Q: What surface of the target does this antibody cover?

A: It lies across a helix, a neighboring strand and nearby loops of the RNA-binding protein KhpA, a surface that mixes charged side chains with small nonpolar patches. Every structure and outcome here is computed, and none is measured at the bench.

Q: Here is the target sequence: MAEHKDKEFVETIVQAIVSHPEDVKVERTVDEMGVLLTLHINQADMGYVIGRQGQTARSIRTLLKIVGAKNNARVNLKIYEPEGSMRPPRREDRREDTDTSVVDDLKI

And here is the starting antibody Fv: VH: QVQLVQSGAEVKKPGASVKVSCKASGYTFTEFWMHWVRQAPGQGLEWMGYIDPEDGETKYNEKFRGKATMTSDTSASTAYMELSSLRSDDTAVYYCARGHFQDYIFFYWGQGTTVTVSS VL: DIVMTQSPSTLSASVGDRVTITCKASQDVLIDLAWYQQKPGKAPKLLISDAKFLASGVPSRFSGSGSGTEFTLTISSLQPDDFATYFCQQYLRLPPTFGQGTKLEIK

Predicted structure:
């Protein structure tokens, strides 16, 4: 049984937000640093998964670390980018990442 | 087995430049970021930035922008950090370090390169 | 920048003692906290990542706990090899930042 909660979580979340869910594949490897999940997606969906200023990818990684910790695994996520793929502009957006944690607001 | 071997200690005068090397072995050099971390005498650790050897892209801690320049030579599996316009407060041990994929946790460290800036 | 503050700055203990070192973050860092050990003249060595996960080859007498803004490193039964300086590091927000260090000395 190769059912892994960390891999299943990433597959579920990513399949829900992309236009080509049938192209979503996650490879799971284990090394001395823990679990590495390598996410392959349709090139057209890269923007949905990365998000503005990488915000979506960071959110997925944050949730994945929590899921991993609950299952006693340190998990990291690699989003596979083929050589020559279009990357979102890194530091050319006018807006910086702003910490507007809705969860903290809800804990009043 | 992953190894990071740095160039030897350097003594420089104020205003000079220094280029520290970090030769990597035991893994595919282009798959992982290479970070640089400094430690001034008797002080804690400061992250300086990284280079992605796959495409040469860098990210710097703003504190070191304009002071440090990070490059790599993929054919030699070697990362470099050049420090310009050296001042006495640049005296420190400089480490290269590698973690997991696109990570800021440092499992592998070079032995450190001591740079001393004195007149 | 997130300021990481360790306490105590220096700790004297004997072999066999239980030792606890505290790290406080100026902002919430969730579980994105690592602990490093450094001996004089050597590079740091990763002990713990994501607040609680032991790095490969680290003895089980080391443990980490905490989340948010307060974290602890515990050594359950101190060994001679454990006398060193310990640093915490947050990596939730750039730049990743380190605590000032806790020097663990033999009594």
């Amino acid at each position: 049984m190769a059912e892994h909660k960390d891999k299943e979580f990433v597959e579920t979340i990513v399949q829900a937000i992309v236009s080509h869910p049938e192209d979503v594949k996650v490879e799971r490897t284990v090394d001395e640093m823990g679990v590495l999940l390598t996410l392959h997606i349709n090139q057209a969906d890269m923007g949905y998964v990365i998000g503005r200023q990488g915000q979506t990818a960071r959110s997925i990684r944050t949730l994945l670390k929590i899921v991993g910790a609950k299952n006693n695994a340190r998990v990291n996520l690699k989003i596979y980018e083929p050589e020559g793929s279009m990357r979102p502009p890194r530091r050319e957006d006018r807006r910086e990442d702003t910490d507007t944690s809705v969860v903290d607001d809800l804990k009043i | 087995q992953v190894q990071l071997v740095q160039s030897g200690a350097e003594v420089k005068k104020p205003g000079a430049s220094v280029k520290v090397s970090c030769k990597a072995s035991g893994y595919t050099f282009t798959e992982f970021w290479m970070h640089w971390v400094r430690q001034a005498p008797g002080q804690g650790l400061e992250w300086m930035g990284y280079i992605d050897p796959e495409d040469g892209e860098t990210k710097y801690n703003e504190k070191f922008r304009g002071k440090a320049t990070m490059t790599s030579d993929t054919s030699a599996s070697t990362a470099y950090m050049e420090l310009s316009s050296l001042r006495s407060d640049d005296t420190a041990v400089y480490y290269c370090a590698r973690g997991h994929f696109q990570d800021y946790i440092f499992f592998y460290w070079g032995q450190g390169t001591t740079v001393t800036v004195s007149s | 920048d997130i300021v990481m503050t360790q306490s105590p700055s220096t700790l004297s203990a004997s072999v066999g003692d239980r030792v606890t070192i505290t790290c406080k973050a100026s902002q919430d860092v969730l579980i994105d906290l690592a602990w490093y050990q450094q001996k004089p003249g050597k590079a740091p060595k990763l002990l713990i990542s994501d607040a609680k996960f032991l790095a490969s080859g680290v003895p089980s007498r080391f443990s980490g706990s905490g989340s948010g803004t307060e974290f602890t490193l515990t050594i359950s039964s101190l060994q001679p090899d454990d006398f060193a300086t310990y640093f915490c590091q947050q990596y939730l927000r750039l730049p990743p930042t380190f605590g000032q260090g806790t020097k663990l000395e033999i009594k």

How do we tell their residues apart?

A: H: marks the heavy chain and L: the light chain, each numbered sequentially, while target residues have no prefix. Each candidate is compared with the parent, the best design so far.

Q: What happens with arginine in place of H:Tyr108, in CDR-H3?

A: It ranks worse. The tyrosine rests against Glu32 and hydrogen-bonds to it. Arginine could in principle pair with that glutamate, but this candidate has no reliable pose, so it is only an inference that the ring's fit is missed. The starting design remains the parent.

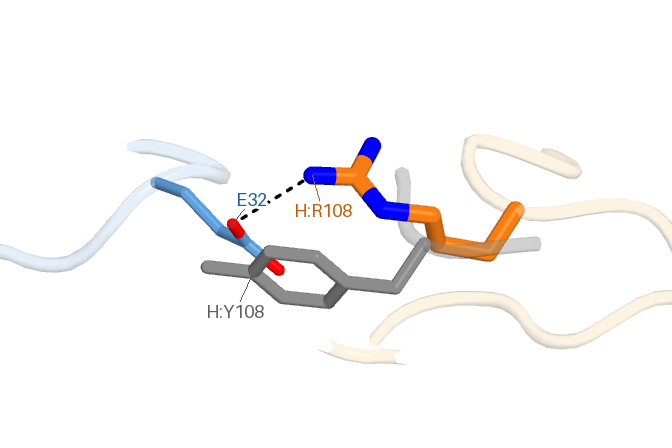
Arginine (orange) in place of H:Tyr108 (gray), with target Glu32 in blue. The close-ups each come from a single predicted structure, whose polar contacts are dashed; a bond that most other predictions lack is treated as absent in the text.

Q: And aspartate in place of H:Phe101, in the same loop?

A: That is a predicted loss. The phenylalanine lies against Leu36 and Lys78, while its backbone hydrogen-bonds to Asn76 on the target's strand. The candidate's placement is uncertain, but a small, charged side chain probably cannot replace the ring's broad packing surface.

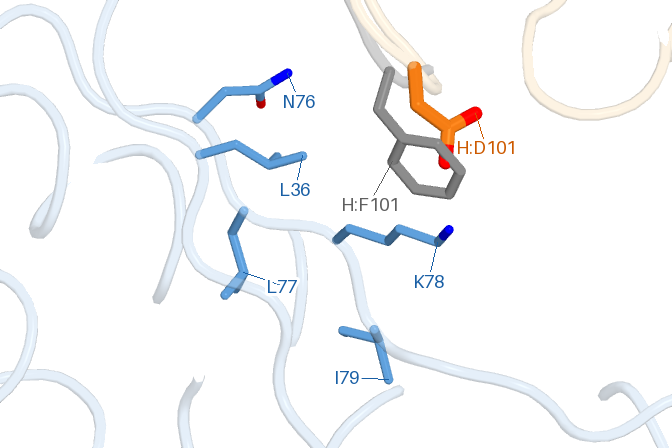
Aspartate in place of H:Phe101, overlaid on the parent's pose, with Leu36, Asn76 and Lys78.

Q: What about glutamate in place of H:Phe101, together with glutamine in place of H:Glu57 in CDR-H2?

A: The pair also ranks worse. In the parent, H:Glu57 leans on Arg90, and neither new residue can be placed with confidence. Both acids at position 101 accompany a loss, which suggests the ring matters, although here the glutamine may share responsibility.

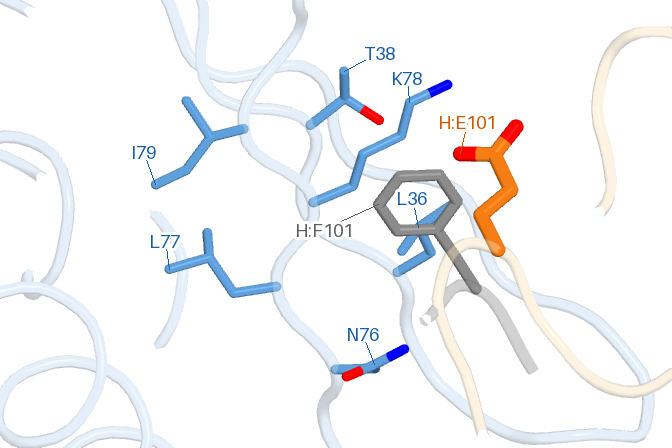
Glutamate in place of H:Phe101, with Leu36, Asn76 and Lys78.

Q: How does aspartate in place of H:His100, also in CDR-H3, fare?

A: It ranks far better and becomes the parent. Histidine hydrogen-bonds to Asp31 and Asn76 and touches Met33, Leu36 and Asn76. Aspartate gives up Asp31 and Leu36, keeps the other contacts and adds a salt bridge to Arg74. Elsewhere, H:Phe107 now meets Arg74 and L:Lys52 settles against Ala69. A negative charge beside that arginine plausibly explains the gain.

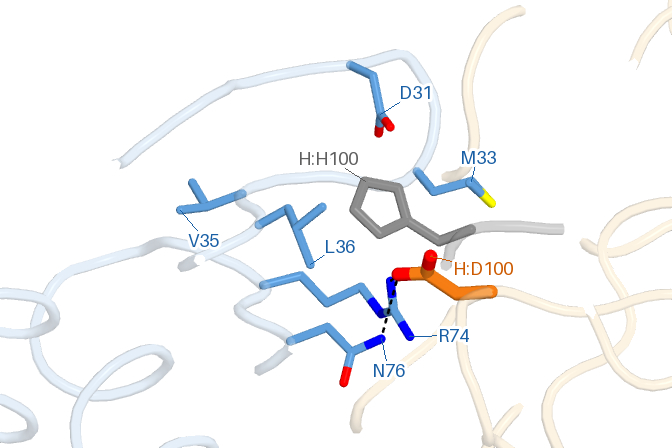
Aspartate in place of H:His100, with Asp31, Met33, Arg74 and Asn76.

Q: What does glutamate in place of H:Asp100 do?

A: It is predicted to diminish binding sharply. Aspartate engages Met33, Arg74 and Asn76 together, whereas glutamate yields no dependable pose. Since the charge is the same, the extra methylene is the likely problem, perhaps carrying the carboxylate beyond its partners.

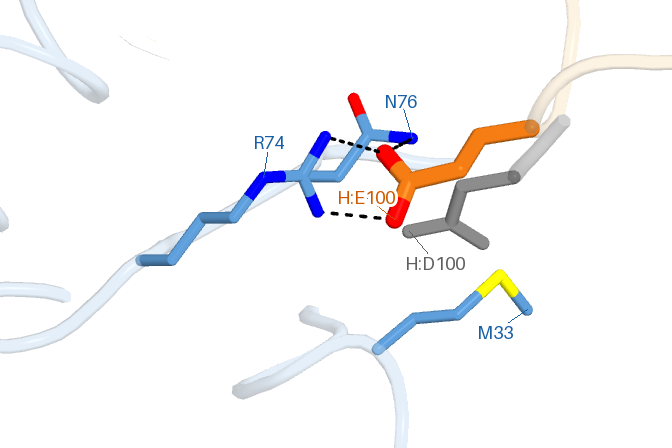
Glutamate in place of H:Asp100, with Met33, Arg74 and Asn76.

Q: Suppose there is glutamate in place of H:Asp103 in CDR-H3, and leucine in place of L:Ile31 in CDR-L1?

A: That candidate ranks worse. Glutamate keeps the salt bridge to Arg74 and reaches Asn76, and L:Ser49 gains a hydrogen bond to Arg74, but H:Asp100 loses its own bridge there. Leucine only grazes Lys65 and Ala69, where isoleucine sits against Lys65. Either substitution could account for the loss.

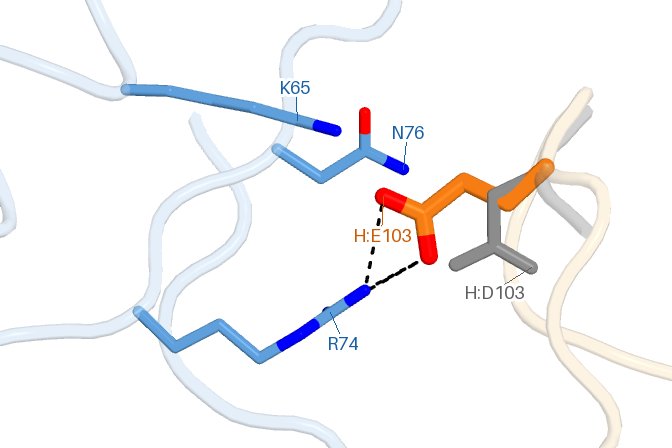
Glutamate in place of H:Asp103, with Lys65, Arg74 and Asn76.

Q: And lysine in place of H:Gln102, in CDR-H3?

A: The predicted loss is large. Glutamine only brushes Arg61, and lysine finds no lasting partner. The pose shifts, and L:Asp50 stops packing against Arg74. So faint an original contact hardly explains the result, though added positive charge may be unwelcome near this basic helix.

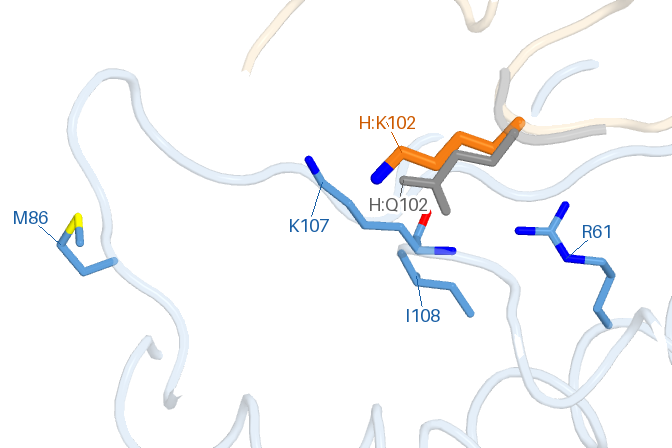
Lysine in place of H:Gln102, with Arg61, Met86, Lys107 and Ile108.

Q: What about tyrosine in place of L:Ser49, a framework residue?

A: It ranks far worse. Serine makes only glancing contact with Arg74 in the parent, and with tyrosine the complex has no trustworthy arrangement. A bulky ring may crowd the side chains gathered around that arginine.

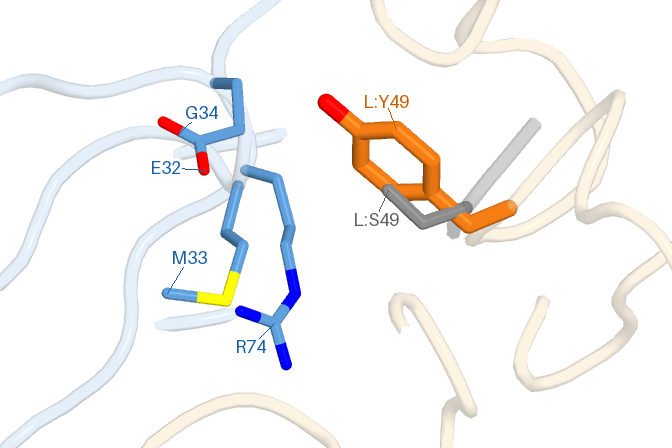
Tyrosine in place of L:Ser49, with Glu32, Met33 and Arg74.

Q: Back in CDR-H3, what comes of valine in place of H:Phe107?

A: A large predicted loss follows. Phenylalanine spans Met33 and Arg74, and an aromatic face suits both methionine and arginine's flat charged group. The valine candidate cannot be positioned reliably. Valine is still hydrophobic, but probably too short to cover both.

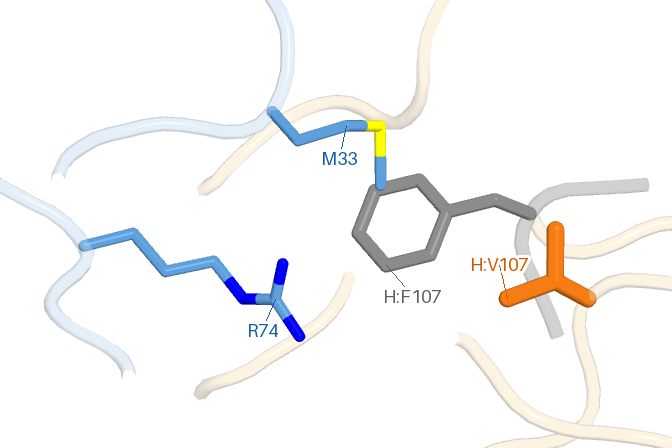
Valine in place of H:Phe107, with Met33 and Arg74.

Q: How about tyrosine in place of H:Phe101 with valine in place of H:Ile105, both in that loop?

A: Together they rank better, and both pass into the new parent. Tyrosine preserves the backbone hydrogen bond to Asn76 and the packing against Lys78, while valine, like isoleucine, just skims Arg74. As the pose shifts, H:Asp103 gains a salt bridge to Lys65 and L:Ser49 a hydrogen bond to Arg74. The benefit may come from that repositioning, but neither substitution can be credited alone.

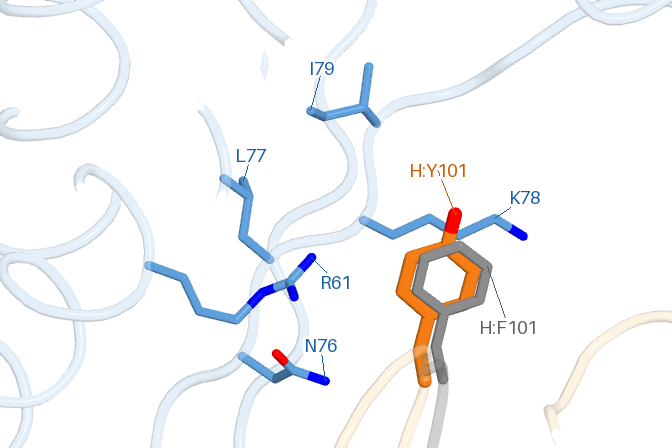
Tyrosine in place of H:Phe101, with Arg61, Asn76 and Lys78.

Q: What of aspartate in place of H:Phe107, plus aspartate in place of L:Tyr91 in CDR-L3?

A: This candidate ranks far worse. It removes the ring covering Met33 and Arg74, along with a tyrosine that lightly touches Lys65, and no convincing pose emerges. The effects cannot be separated, but placing acids near basic residues is evidently not enough.

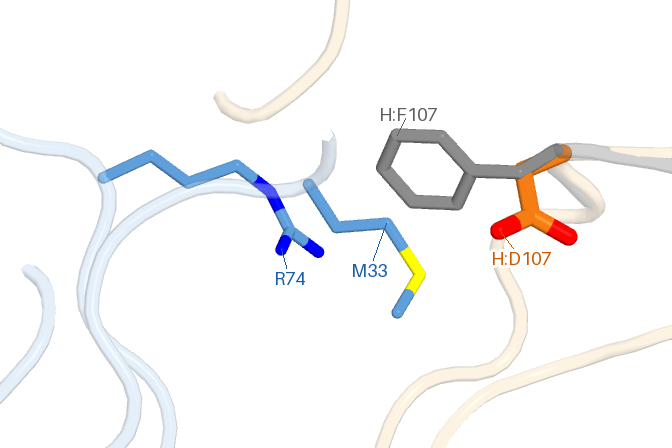
Aspartate in place of H:Phe107, overlaid on the parent's pose, with Met33 and Arg74.

Q: And leucine in place of L:Asp32, in CDR-L1?

A: It is predicted to boost binding and is carried forward. Aspartate forms a salt bridge with Lys65 on the helix, whereas leucine packs against that lysine. The pose moves and L:Asp50 takes up a bridge to Lys65, although L:Ile31 loses its packing there and H:Gln102 its backbone hydrogen bond to Arg61. Lysine has a hydrocarbon stem and a charged tip, so a separate partner for each may suit it.

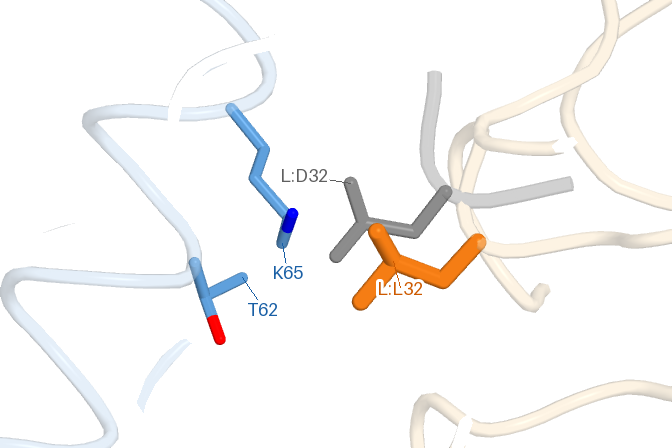
Leucine in place of L:Asp32, with Thr62 and Lys65.

Q: What does lysine in place of H:Glu54 do in CDR-H2?

A: The ranking is about the same, so the parent stays. Glutamate has no steady partner, lysine scarcely reaches Glu81, and L:Lys52 loses a hydrogen bond to Asn72. Tolerance of a charge reversal suggests a peripheral position.

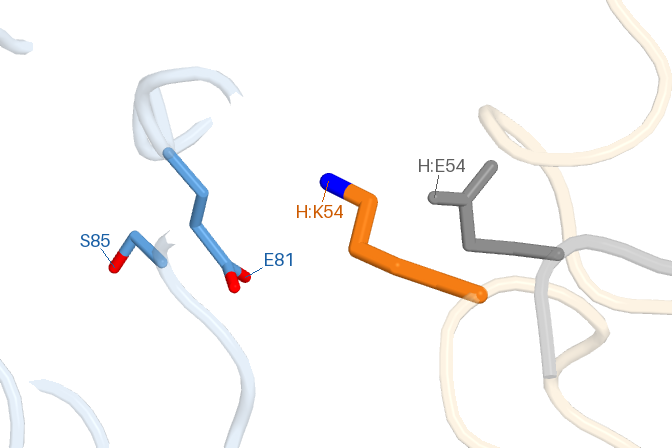
Lysine in place of H:Glu54, with Glu81 and Ser85.

Q: And aspartate in place of H:Glu57, nearby?

A: Predicted binding is essentially unchanged, and the substitution is not kept. Glutamate both lies against Arg90 and forms a salt bridge with it. The shorter aspartate retains the bridge but loses the packing and sits near the like charge of Glu92. This loop contact seems forgiving about length.

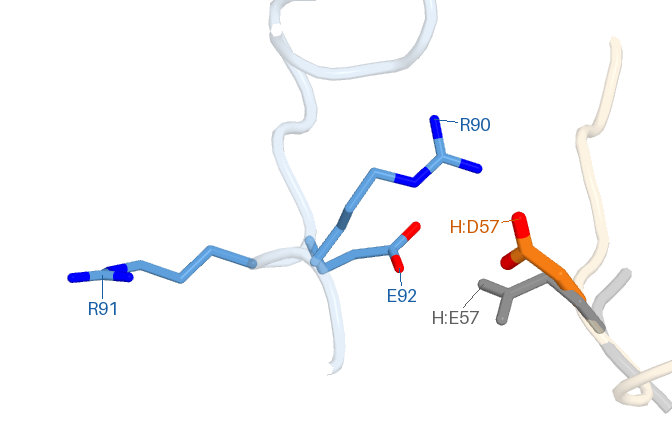
Aspartate in place of H:Glu57, with Arg90, Arg91 and Glu92.

Q: How does leucine in place of H:Lys59, also in CDR-H2, compare?

A: It ranks about level with the parent, which is retained. A salt bridge to Glu96 gives way to packing against Arg95 as the pose shifts. The contacts may offset each other, or neither may contribute much.

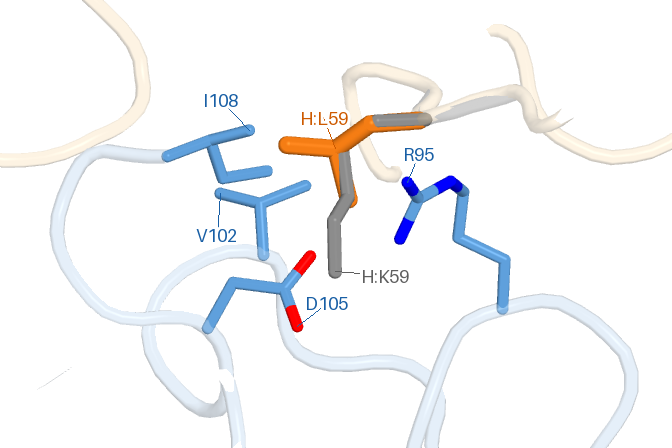
Leucine in place of H:Lys59, with the parent overlaid on the new pose and Arg95, Val102 and Asp105 drawn.

Q: What about phenylalanine in place of both L:Leu30 in CDR-L1 and L:Leu94 in CDR-L3?

A: The result is a large predicted loss. At position 30, the ring packs against Thr62 and Ile66, which leucine only grazes. At position 94, leucine's contact with Arg58 disappears with nothing steady replacing it, and L:Lys52 also loses its hydrogen bond to Asn72. Those losses may outweigh the added packing, but neither substitution is assessed alone.

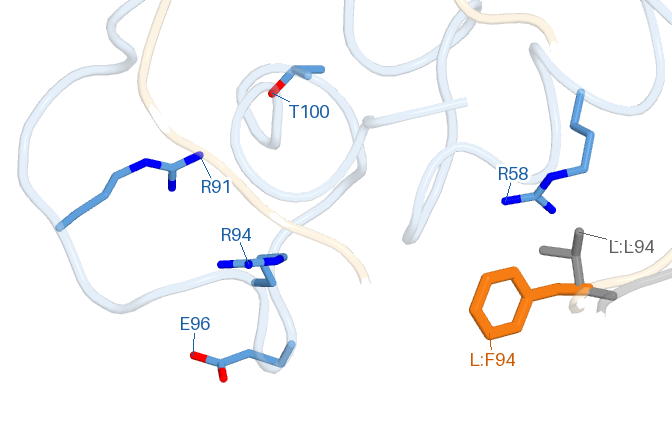
Phenylalanine in place of L:Leu94, with Arg58, Arg91 and Glu96.

Q: On the current parent, what happens with glutamate in place of H:Asp100?

A: It again ranks far worse. Aspartate still holds Met33, Arg74 and Asn76, and glutamate again leaves the pose unresolved. The same outcome in two backgrounds strengthens the inference that length matters here.

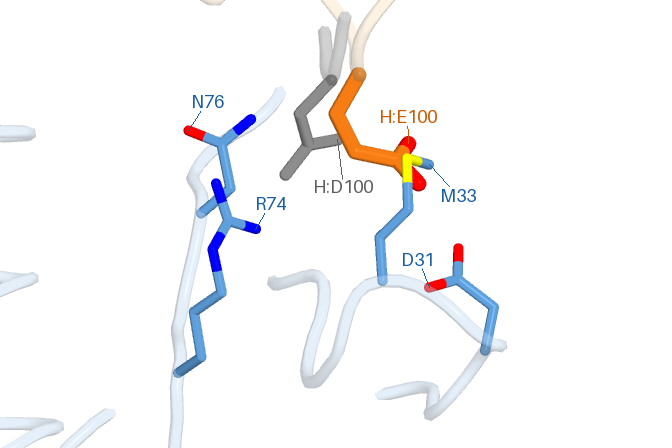
Glutamate in place of H:Asp100, overlaid on the parent's pose, with Met33, Arg74 and Asn76.

Q: And asparagine in place of L:Asp50, in CDR-L2?

A: That is predicted to diminish binding greatly. Aspartate forms salt bridges with both Lys65 and Arg74 and also rests against the arginine. The asparagine candidate has no secure placement. Because the two side chains are nearly the same size, the missing charge is the likeliest cause.

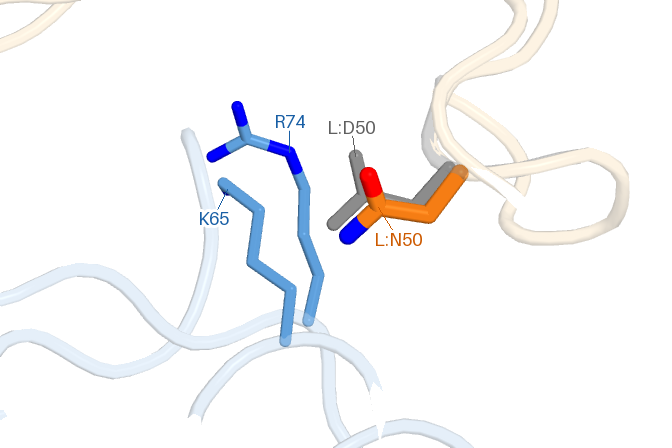
Asparagine in place of L:Asp50, overlaid on the parent's pose, with Lys65 and Arg74.

Q: Which design ranks best overall?

A: The one with aspartate in place of H:His100, tyrosine in place of H:Phe101, valine in place of H:Ile105 and leucine in place of L:Asp32. It ranks far better than the start, and its interface is predicted with confidence. Its sequence is: VH: QVQLVQSGAEVKKPGASVKVSCKASGYTFTEFWMHWVRQAPGQGLEWMGYIDPEDGETKYNEKFRGKATMTSDTSASTAYMELSSLRSDDTAVYYCARGDYQDYVFFYWGQGTTVTVSS VL: DIVMTQSPSTLSASVGDRVTITCKASQDVLILLAWYQQKPGKAPKLLISDAKFLASGVPSRFSGSGSGTEFTLTISSLQPDDFATYFCQQYLRLPPTFGQGTKLEIK

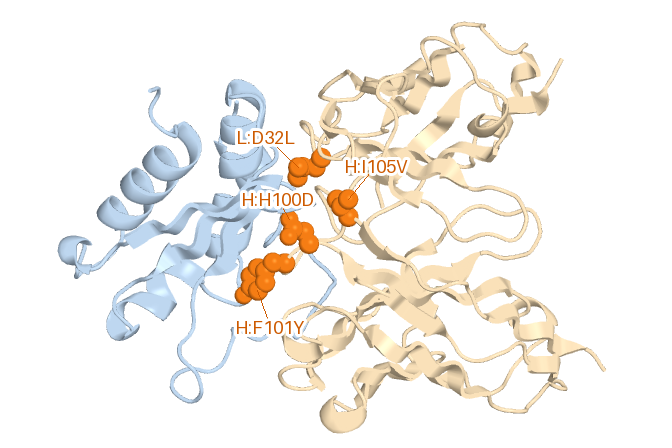
The final complex, with the target pale blue, the binder pale orange and side chains that differ from the start as orange spheres.

Q: So what does this target want from a binder?

A: The predictions favor short acids around Arg74 and Lys65. H:Asp100 pairs with Arg74 and hydrogen-bonds to Asn76, while L:Asp50 and H:Asp103 each bridge both basic residues. They also favor packing around those charges, with H:Phe107 over Met33 and Arg74, an aromatic ring at H:101 against Lys78, H:Tyr108 beside Glu32 and L:Leu32 along Lys65. L:Phe53 covers Ala69 and the loop from Asn72 to Arg74, and L:Leu94 meets Arg58, though no candidate isolates either. A small residue appears to suit L:49, while the CDR-H2 positions examined tolerate change.

The predictions disfavor lengthening H:Asp100, neutralizing L:Asp50, putting lysine at H:102 or a bulky ring at L:49, and trading the contacting aromatics of CDR-H3 for small or charged side chains.